# Substitutions in a minibinder against a Planctomycetota PqqD family protein

Target, a PqqD family protein from Planctomycetota (possibly a single domain): MSNKQCAFVKRGKNTCRNPAIEGFDFCKSHIDQIDSVLRYKVPDHVRLESSSNELGFIFDANLGHVYYLNTPGTYIFSLMKENKPLPEIVRMVSKRYRVDSTKVLSDFRDFYNNLVDLGLIAKHEAS

Starting minibinder: MKLSKKEEEIIIAFAYALLLKREGELSEKDEKILLKKMMKVDKKIEKETGLKNFLARIPFFDLMKKIRENAPRLKKLVKELIKKG

Predicted complex (target, then binder):
């Protein structure tokens, strides 16, 4: 749990007093607002190749790099290529692996940041 | 995380095999054999890394560089892994 207050806004006013989840601007109750914070796009030059949707590799055609994905990473990245909203991805992963959604958010944040740092996704609204 | 040289060879061979599949050069039967070998390596990776370590802790390869330098060896290695079952 972070010391930050949840940034939920209604009518331009912050009305939530719950603590924000670590690394996000929103509490558990307003987590569906995180889509506006962690927006992404998978560039066209980034391809996912997988076997039976179980194991896969990301190919970066611009840099000629290949990244191994384990089973959960392959699943998550396939959902990202379908442009699924972050709250939906978190829910689907939480259900599939029977892991609390708060923990999934924390692990996904690390995955997301690594993808951005490697240039495998774009972080913003435009594109 | 530390993989044996044999485990790294299996990962490299599997990545190359997926490129062969894309070119229509890998049968579904042979893909299943390679997938079974790769799943053993993946179990070790998953056990050691868990859910939170999807990608960035295991970016093993500049595979395209390895393919340019070693393509005949990689093709032979894929065939050998299929033969050994």
């Amino acid at each position: 749990m972070s010391n930050k207050q949840c940034a939920f806004v209604k009518r331009g006013k912050n009305t939530c007093r719950n603590p924000a989840i670590e690394g996000f601007d929103f509490c558990k109750s307003h987590i569906d607002q995180i889509d506006s914070v962690l927006r992404y796009k998978v560039p066209d030059h980034v391809r996912l190749e997988s076997s039976s949707n179980e194991l896969g590799f990301i190919f970066d055609a611009n840099l000629g790099h290949v990244y191994y994905l384990n089973t959960p990473g392959t699943y998550i990245f396939s959902l990202m290529k379908e442009n699924k909203p972050l709250p939906e991805i978190v829910r689907m992963v939480s259900k599939r692996y029977r892991v609390d959604s708060t923990k999934v958010l924390s692990d996904f944040r690390d995955f997301y940041n690594n993808l951005v740092d490697l240039g495998l996704i774009a972080k913003h609204e435009a594109s | 995380m530390k993989l044996s040289k044999k485990e790294e060879e299996i990962i490299i061979a599997f990545a190359y095999a997926l490129l062969l599949k894309r070119e229509g050069e890998l049968s579904e039967k042979d893909e299943k054999i390679l997938l079974k070998k790769m799943m053993k390596v993946d179990k070790k990776i998953e056990k050691e890394t868990g859910l939170k370590n999807f990608l960035a802790r295991i970016p093993f390869f500049d595979l395209m560089k390895k393919i340019r330098e070693n393509a005949p060896r990689l093709k032979k290695l894929v065939k050998e892994l299929i033969k050994k079952g």

Every structure and binding outcome here was computed, and nothing was measured.

## The second helix

The first step changed the binder's Met39 to Ser, and the variant was expected to bind on par with the template, which was the starting design. Met39 had rested against Leu55 on a target strand, and the shorter serine only grazed it. Elsewhere, the binder's Met64 replaced its Leu63 against target Phe59. The methionine's contact appeared dispensable, and the template stayed as it was.

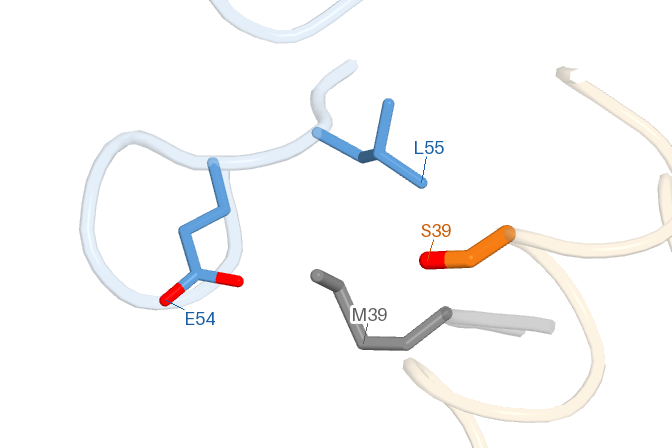
Met39 to Ser beside target Glu54 and Leu55, with the old side chain in gray, the new one in orange and target residues in blue. Each close-up shows one of several predicted models, with close polar atoms joined by dashes; the description keeps to bonds found in a majority of the models.

Next came Met38 to Glu, with an affinity estimated to be lower than the template's. The binder's Met38 had lain against both Leu55 and Tyr68 of the target. The variant could not be placed reliably, so its contacts were unknown. A carboxylate is costly to bury between a leucine and an aromatic ring, which may explain the loss. Methionine was retained.

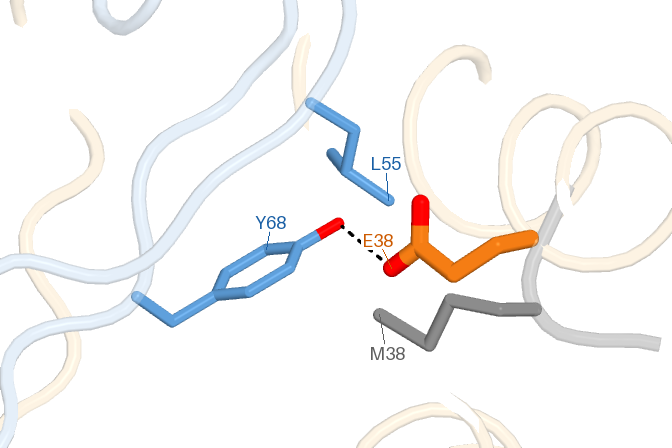
Met38 to Glu, with target Leu55 and Tyr68.

The variant combining Glu7 to Tyr with Leu35 to Asp performed about as well as the template in the predictions. The binder's Glu7, in the first helix, had made no consistent contact, while its Leu35 had touched target Ser51 and Leu55. Trading that leucine for a short acid might have seemed costly, but no dependable pose emerged to explain the tie, which remained doubtful evidence of tolerance. Neither substitution was kept.

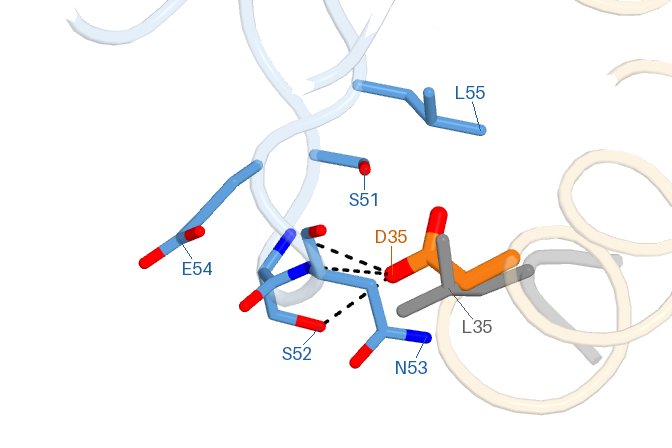
Leu35 to Asp, with the target stretch from Ser51 to Leu55.

Glu31 to Leu was likely a wash. The binder's glutamate had touched target Ser51 and hydrogen-bonded to it, and leucine preserved only the touch. Farther away, the binder's Phe54 gained target Val104 but lost Gly73, Phe111 and a backbone hydrogen bond with Asn70. The polar bond to Ser51 seemed to matter little, and the template was unchanged.

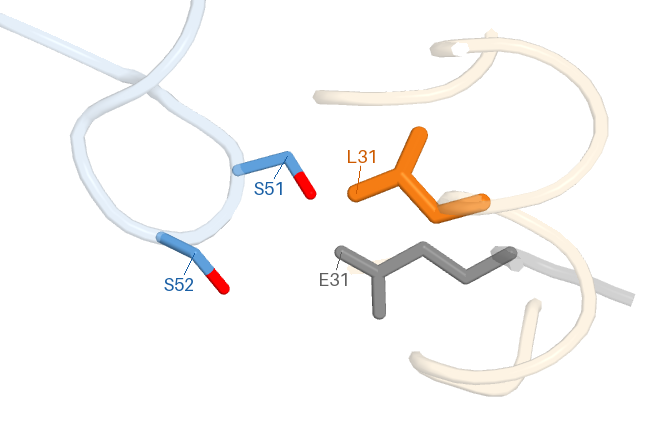
Glu31 to Leu, with target Ser51 and Ser52.

## The short strand

Relative to the template, Phe60 to Ile made the modelled interaction neither stronger nor weaker. Phe60, on the binder's strand, had no stable partner in this pose, and isoleucine just brushed target Val66. The binder's Leu63 added a backbone hydrogen bond with target Gly64. The ring apparently had little to lose here, and the substitution was not adopted.

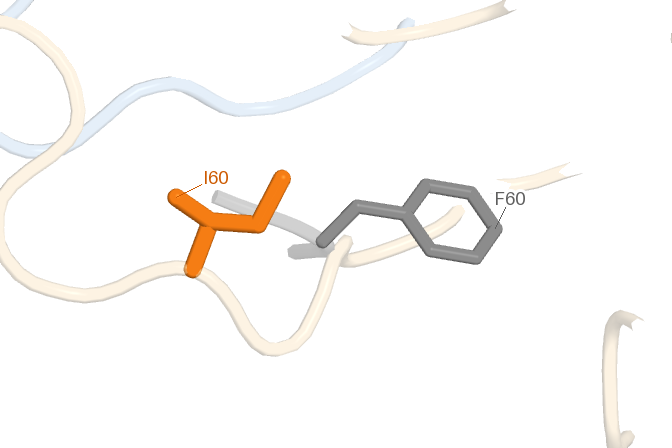
Phe60 to Ile, with the old binder laid onto the new pose and no target residue near enough to draw.

## The first helix

Leu18 to His and Leu35 to Gln went in together, and predicted affinity went down. The binder's Leu18 had sat against target Glu49, Ser50 and Phe57, and its Leu35 against Ser51 and Leu55. The variant had no trustworthy pose. Both substitutions put polar groups where leucine had covered the target's strands, so lost hydrophobic contact was a plausible cause, though neither could be singled out. The pair was dropped.

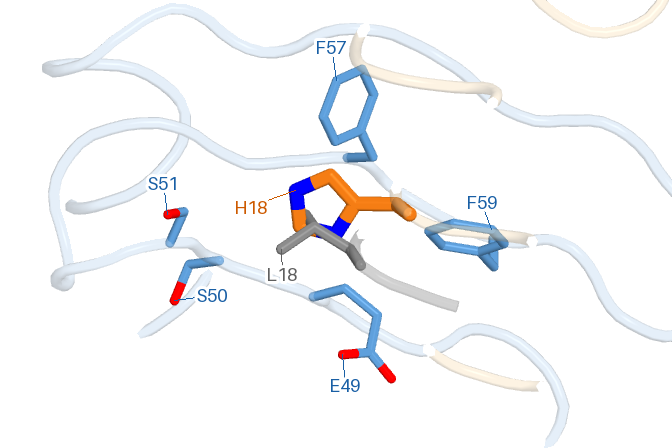
Leu18 to His, with target Glu49, Ser50, Ser51, Phe57 and Phe59.

The following step paired Leu18 to Glu with Met64 to Gly, and this variant was expected to bind more weakly than the template. Its placement was also uncertain. In the template's pose, a glutamate at binder position 18 would have faced the like charge of target Glu49 and the nonpolar ring of Phe57. The binder's Met64 had only skimmed target Gly64, but glycine could have loosened the third helix, where it sat. Either effect was possible, and both substitutions were discarded.

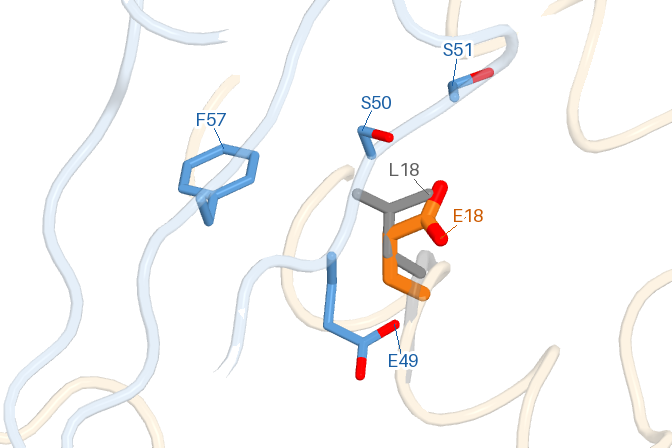
Leu18 to Glu, with the variant laid onto the earlier design's pose beside target Glu49, Ser50, Ser51 and Phe57.

For Phe14 to Pro, affinity was estimated to fall below the template's. The binder's Phe14 had met target Phe57, alongside its neighbours Ile11, Ala15 and Leu18. No reliable pose was found with proline, which removes the aromatic ring and also lacks the backbone NH needed within a helix. Lost contact, a distorted helix or both could have been responsible. Phenylalanine stayed.

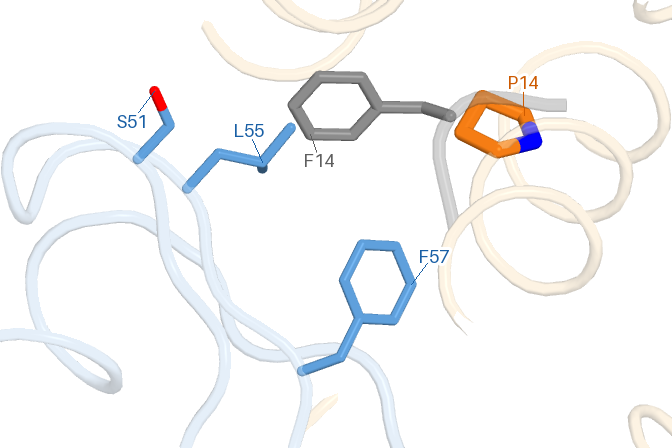
Phe14 to Pro, with target Ser51, Leu55 and Phe57.

The Lys21 to Thr variant was computed to perform on par with the template. The binder's lysine had only just reached target Ser50, and threonine made no lasting contact. A marginal touch at the rim evidently contributed little, and the template was left alone.

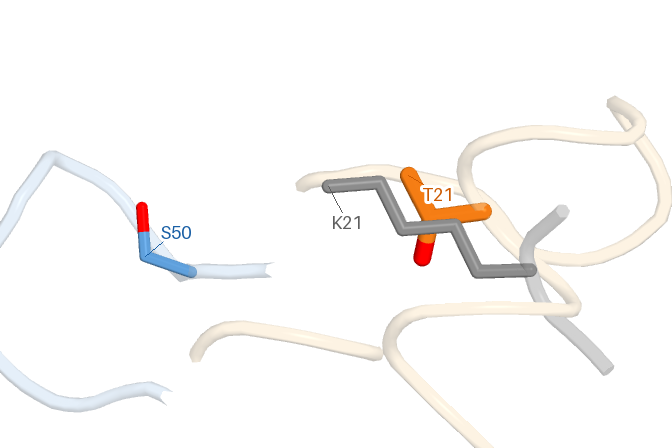
Lys21 to Thr, with target Ser50.

Leu18 to Ala together with Asp62 to Phe was likely a setback. Alanine offered far less surface to target Glu49, Ser50 and Phe57, while the binder's Asp62, a loop residue, had been in faint contact with target Gly64. The variant's pose was unresolved, and it was set aside. Every replacement of Leu18 had now accompanied a predicted loss, suggesting a need for hydrophobic bulk there, although each had come with a second substitution.

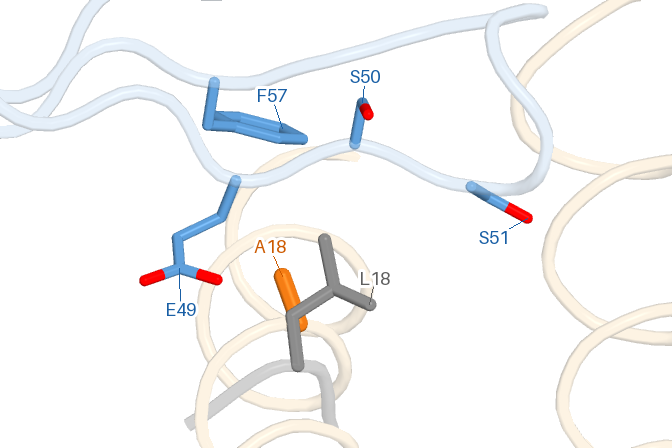
Leu18 to Ala, with target Glu49, Ser50, Ser51 and Phe57.

## The strand edge and the helix rim

Relative to the template, Pro59 to Val made the predicted interaction stronger. The binder's Pro59 had no regular contact, whereas Val59 formed a backbone-to-backbone hydrogen bond with target Tyr68. Proline cannot donate such a bond, while valine has a free NH and favors strands, so better strand pairing was the probable source of the gain.

The pose shifted as well. The binder's Leu55 gained a backbone hydrogen bond to target Asn70 and contact with Asp107, and its Ala56 reached target Phe111. Its Phe54 gave up target Pro72, Gly73 and the backbone bond with Asn70. The Val59 variant became the template.

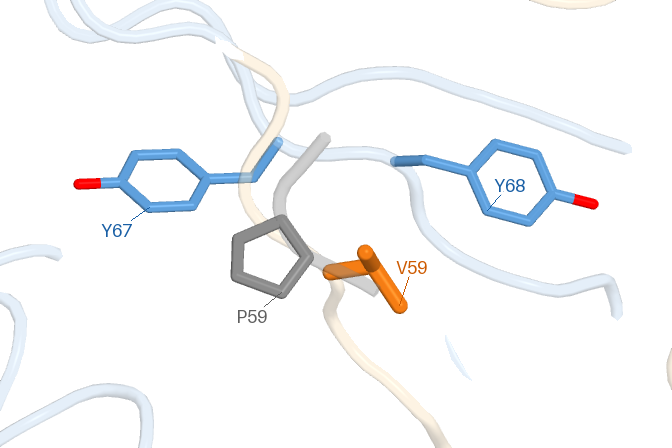
Pro59 to Val, with target Tyr67 and Tyr68.

With Lys21 to Glu on this new template, predicted affinity stayed flat. The binder's slight contact with target Ser50 disappeared again, and its Leu18 picked up target Ser51. Since both threonine and a reversed charge were tolerated, position 21 seemed to matter little. Lysine remained.

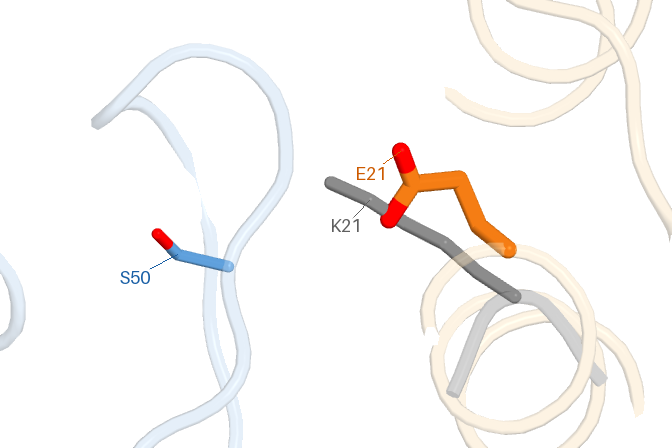
Lys21 to Glu, with target Ser50.

Phe60 to Tyr and Ala71 to Pro were introduced together, and the variant was expected to bind far more strongly than the template. In the shifted pose, the binder's Phe60 had come to lie against target His65 and Tyr67, and tyrosine kept the same partners. Position 71, in the binder's fourth helix, had no persistent target contact with either residue. The binder's Ala56 gained target Pro72.

These small differences did not explain so large a gain. Tyrosine's hydroxyl might have suited a partly exposed site, or proline might have stiffened the binder, but neither was tested alone. Both were carried into the template.

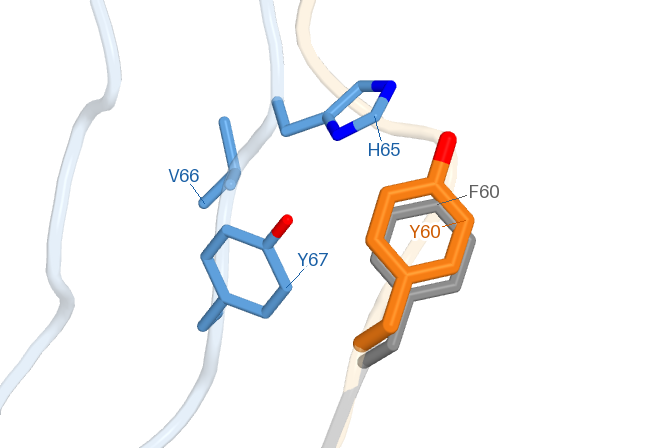
Phe60 to Tyr, with target His65, Val66 and Tyr67.

## The loop before the strand

Phe54 to Tyr gave an estimated affinity higher than the template's. The binder's phenylalanine had leaned on Asp107 in a target helix, and tyrosine lightly touched both Asp107 and Asp110. The binder's Asn53 gained a backbone hydrogen bond to target Lys103, while its Ala56 lost target Pro72. A more polar ring plausibly suited this acidic surface, although no hydrogen bond from the hydroxyl was seen. Tyr54 joined the template.

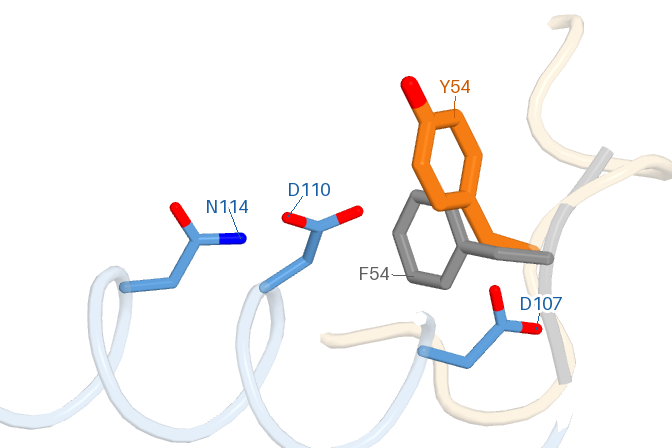
Phe54 to Tyr, with target Asp107, Asp110 and Asn114.

The Asn53 to Lys variant performed on par with the template, as modelled. Either residue at this binder position made the hydrogen bond to target Lys103. That bond ran through the backbone, which probably explained why the side chain made little difference. Asparagine was kept.

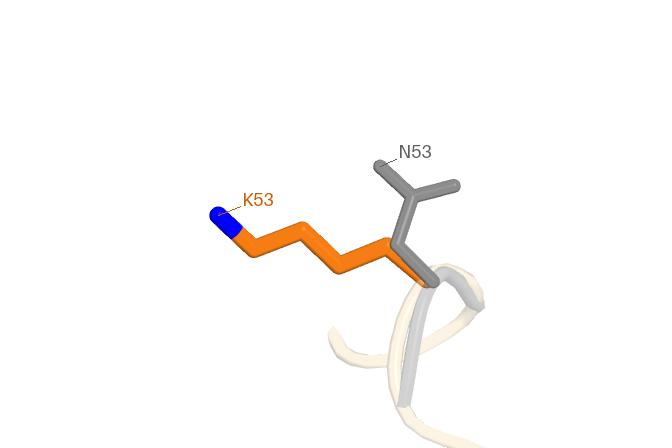
Asn53 to Lys, with no target residue close enough to be drawn.

Arg57 to Lys was likely a large setback. The binder's arginine had made backbone hydrogen bonds with target Asn70 and had also nestled against it. Lysine preserved the bonds and the positive charge but lost the close contact, while the binder's Met39 gained target Leu55. Arginine's broad, flat guanidinium group may have provided a fit that lysine could not, though the contacts only partly explained a drop of this size. The template kept Arg57.

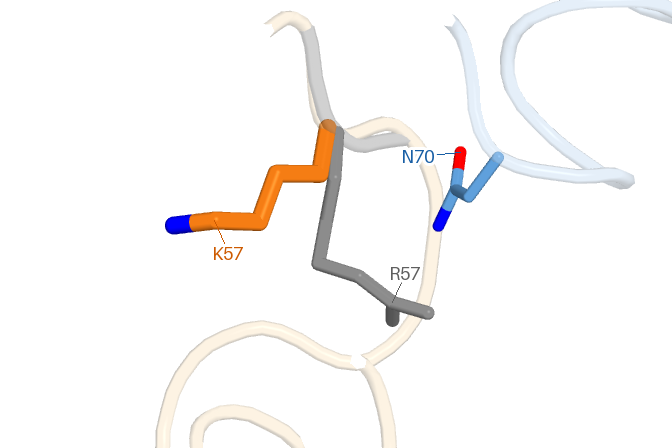
Arg57 to Lys, with target Asn70.

## The resulting interface

The best design carried Phe54 to Tyr, Pro59 to Val, Phe60 to Tyr and Ala71 to Pro. It was predicted to bind far better than the starting design, and its interface was modelled with confidence.

Final sequence: MKLSKKEEEIIIAFAYALLLKREGELSEKDEKILLKKMMKVDKKIEKETGLKNYLARIVYFDLMKKIRENPPRLKKLVKELIKKG

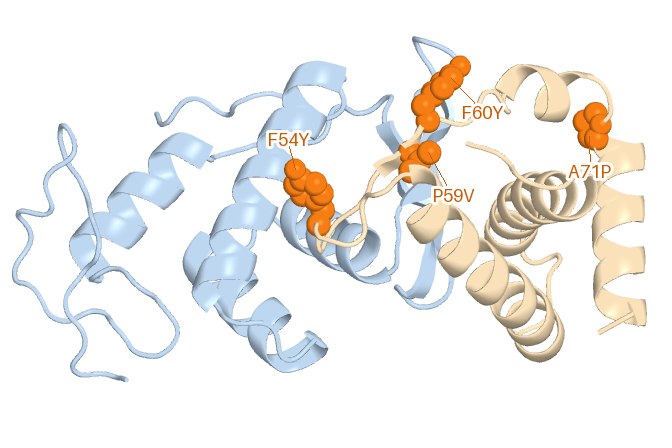
The whole final complex, with the target in pale blue, the binder in pale orange and the side chains that differ from the start as orange spheres.

The predictions favored a binder that paired with the edge of the target's sheet. Binder Arg57, Val59 and Phe61 made backbone hydrogen bonds with target Asn70, Tyr68 and Val66, respectively. Position 59 was better served by a strand-forming residue with a free NH than by proline, and position 57 strongly preferred arginine to lysine. Around them, the binder's Ile58 lay against target Tyr67, Leu69 and Phe111, and its Tyr60 against His65 and Tyr67. Tyr60 and Pro71 were supported only as a pair. Near target Asp107 and Asp110, tyrosine was favored over phenylalanine at binder position 54.

Across the face of the sheet, the predictions favored hydrophobic cover: binder Phe14 and Leu18 over target Phe57, and binder Met38 against target Leu55 and Tyr68. Binder Arg22 formed a salt bridge with target Glu49 and binder Asp42 a hydrogen bond with Tyr68, but neither was varied. Binder positions 21, 31, 39 and 53 tolerated the substitutions tried. The changes to avoid, by these predictions, were proline at 14 or 59, an acid at 38, lysine at 57 and, less certainly, a small or polar residue at 18.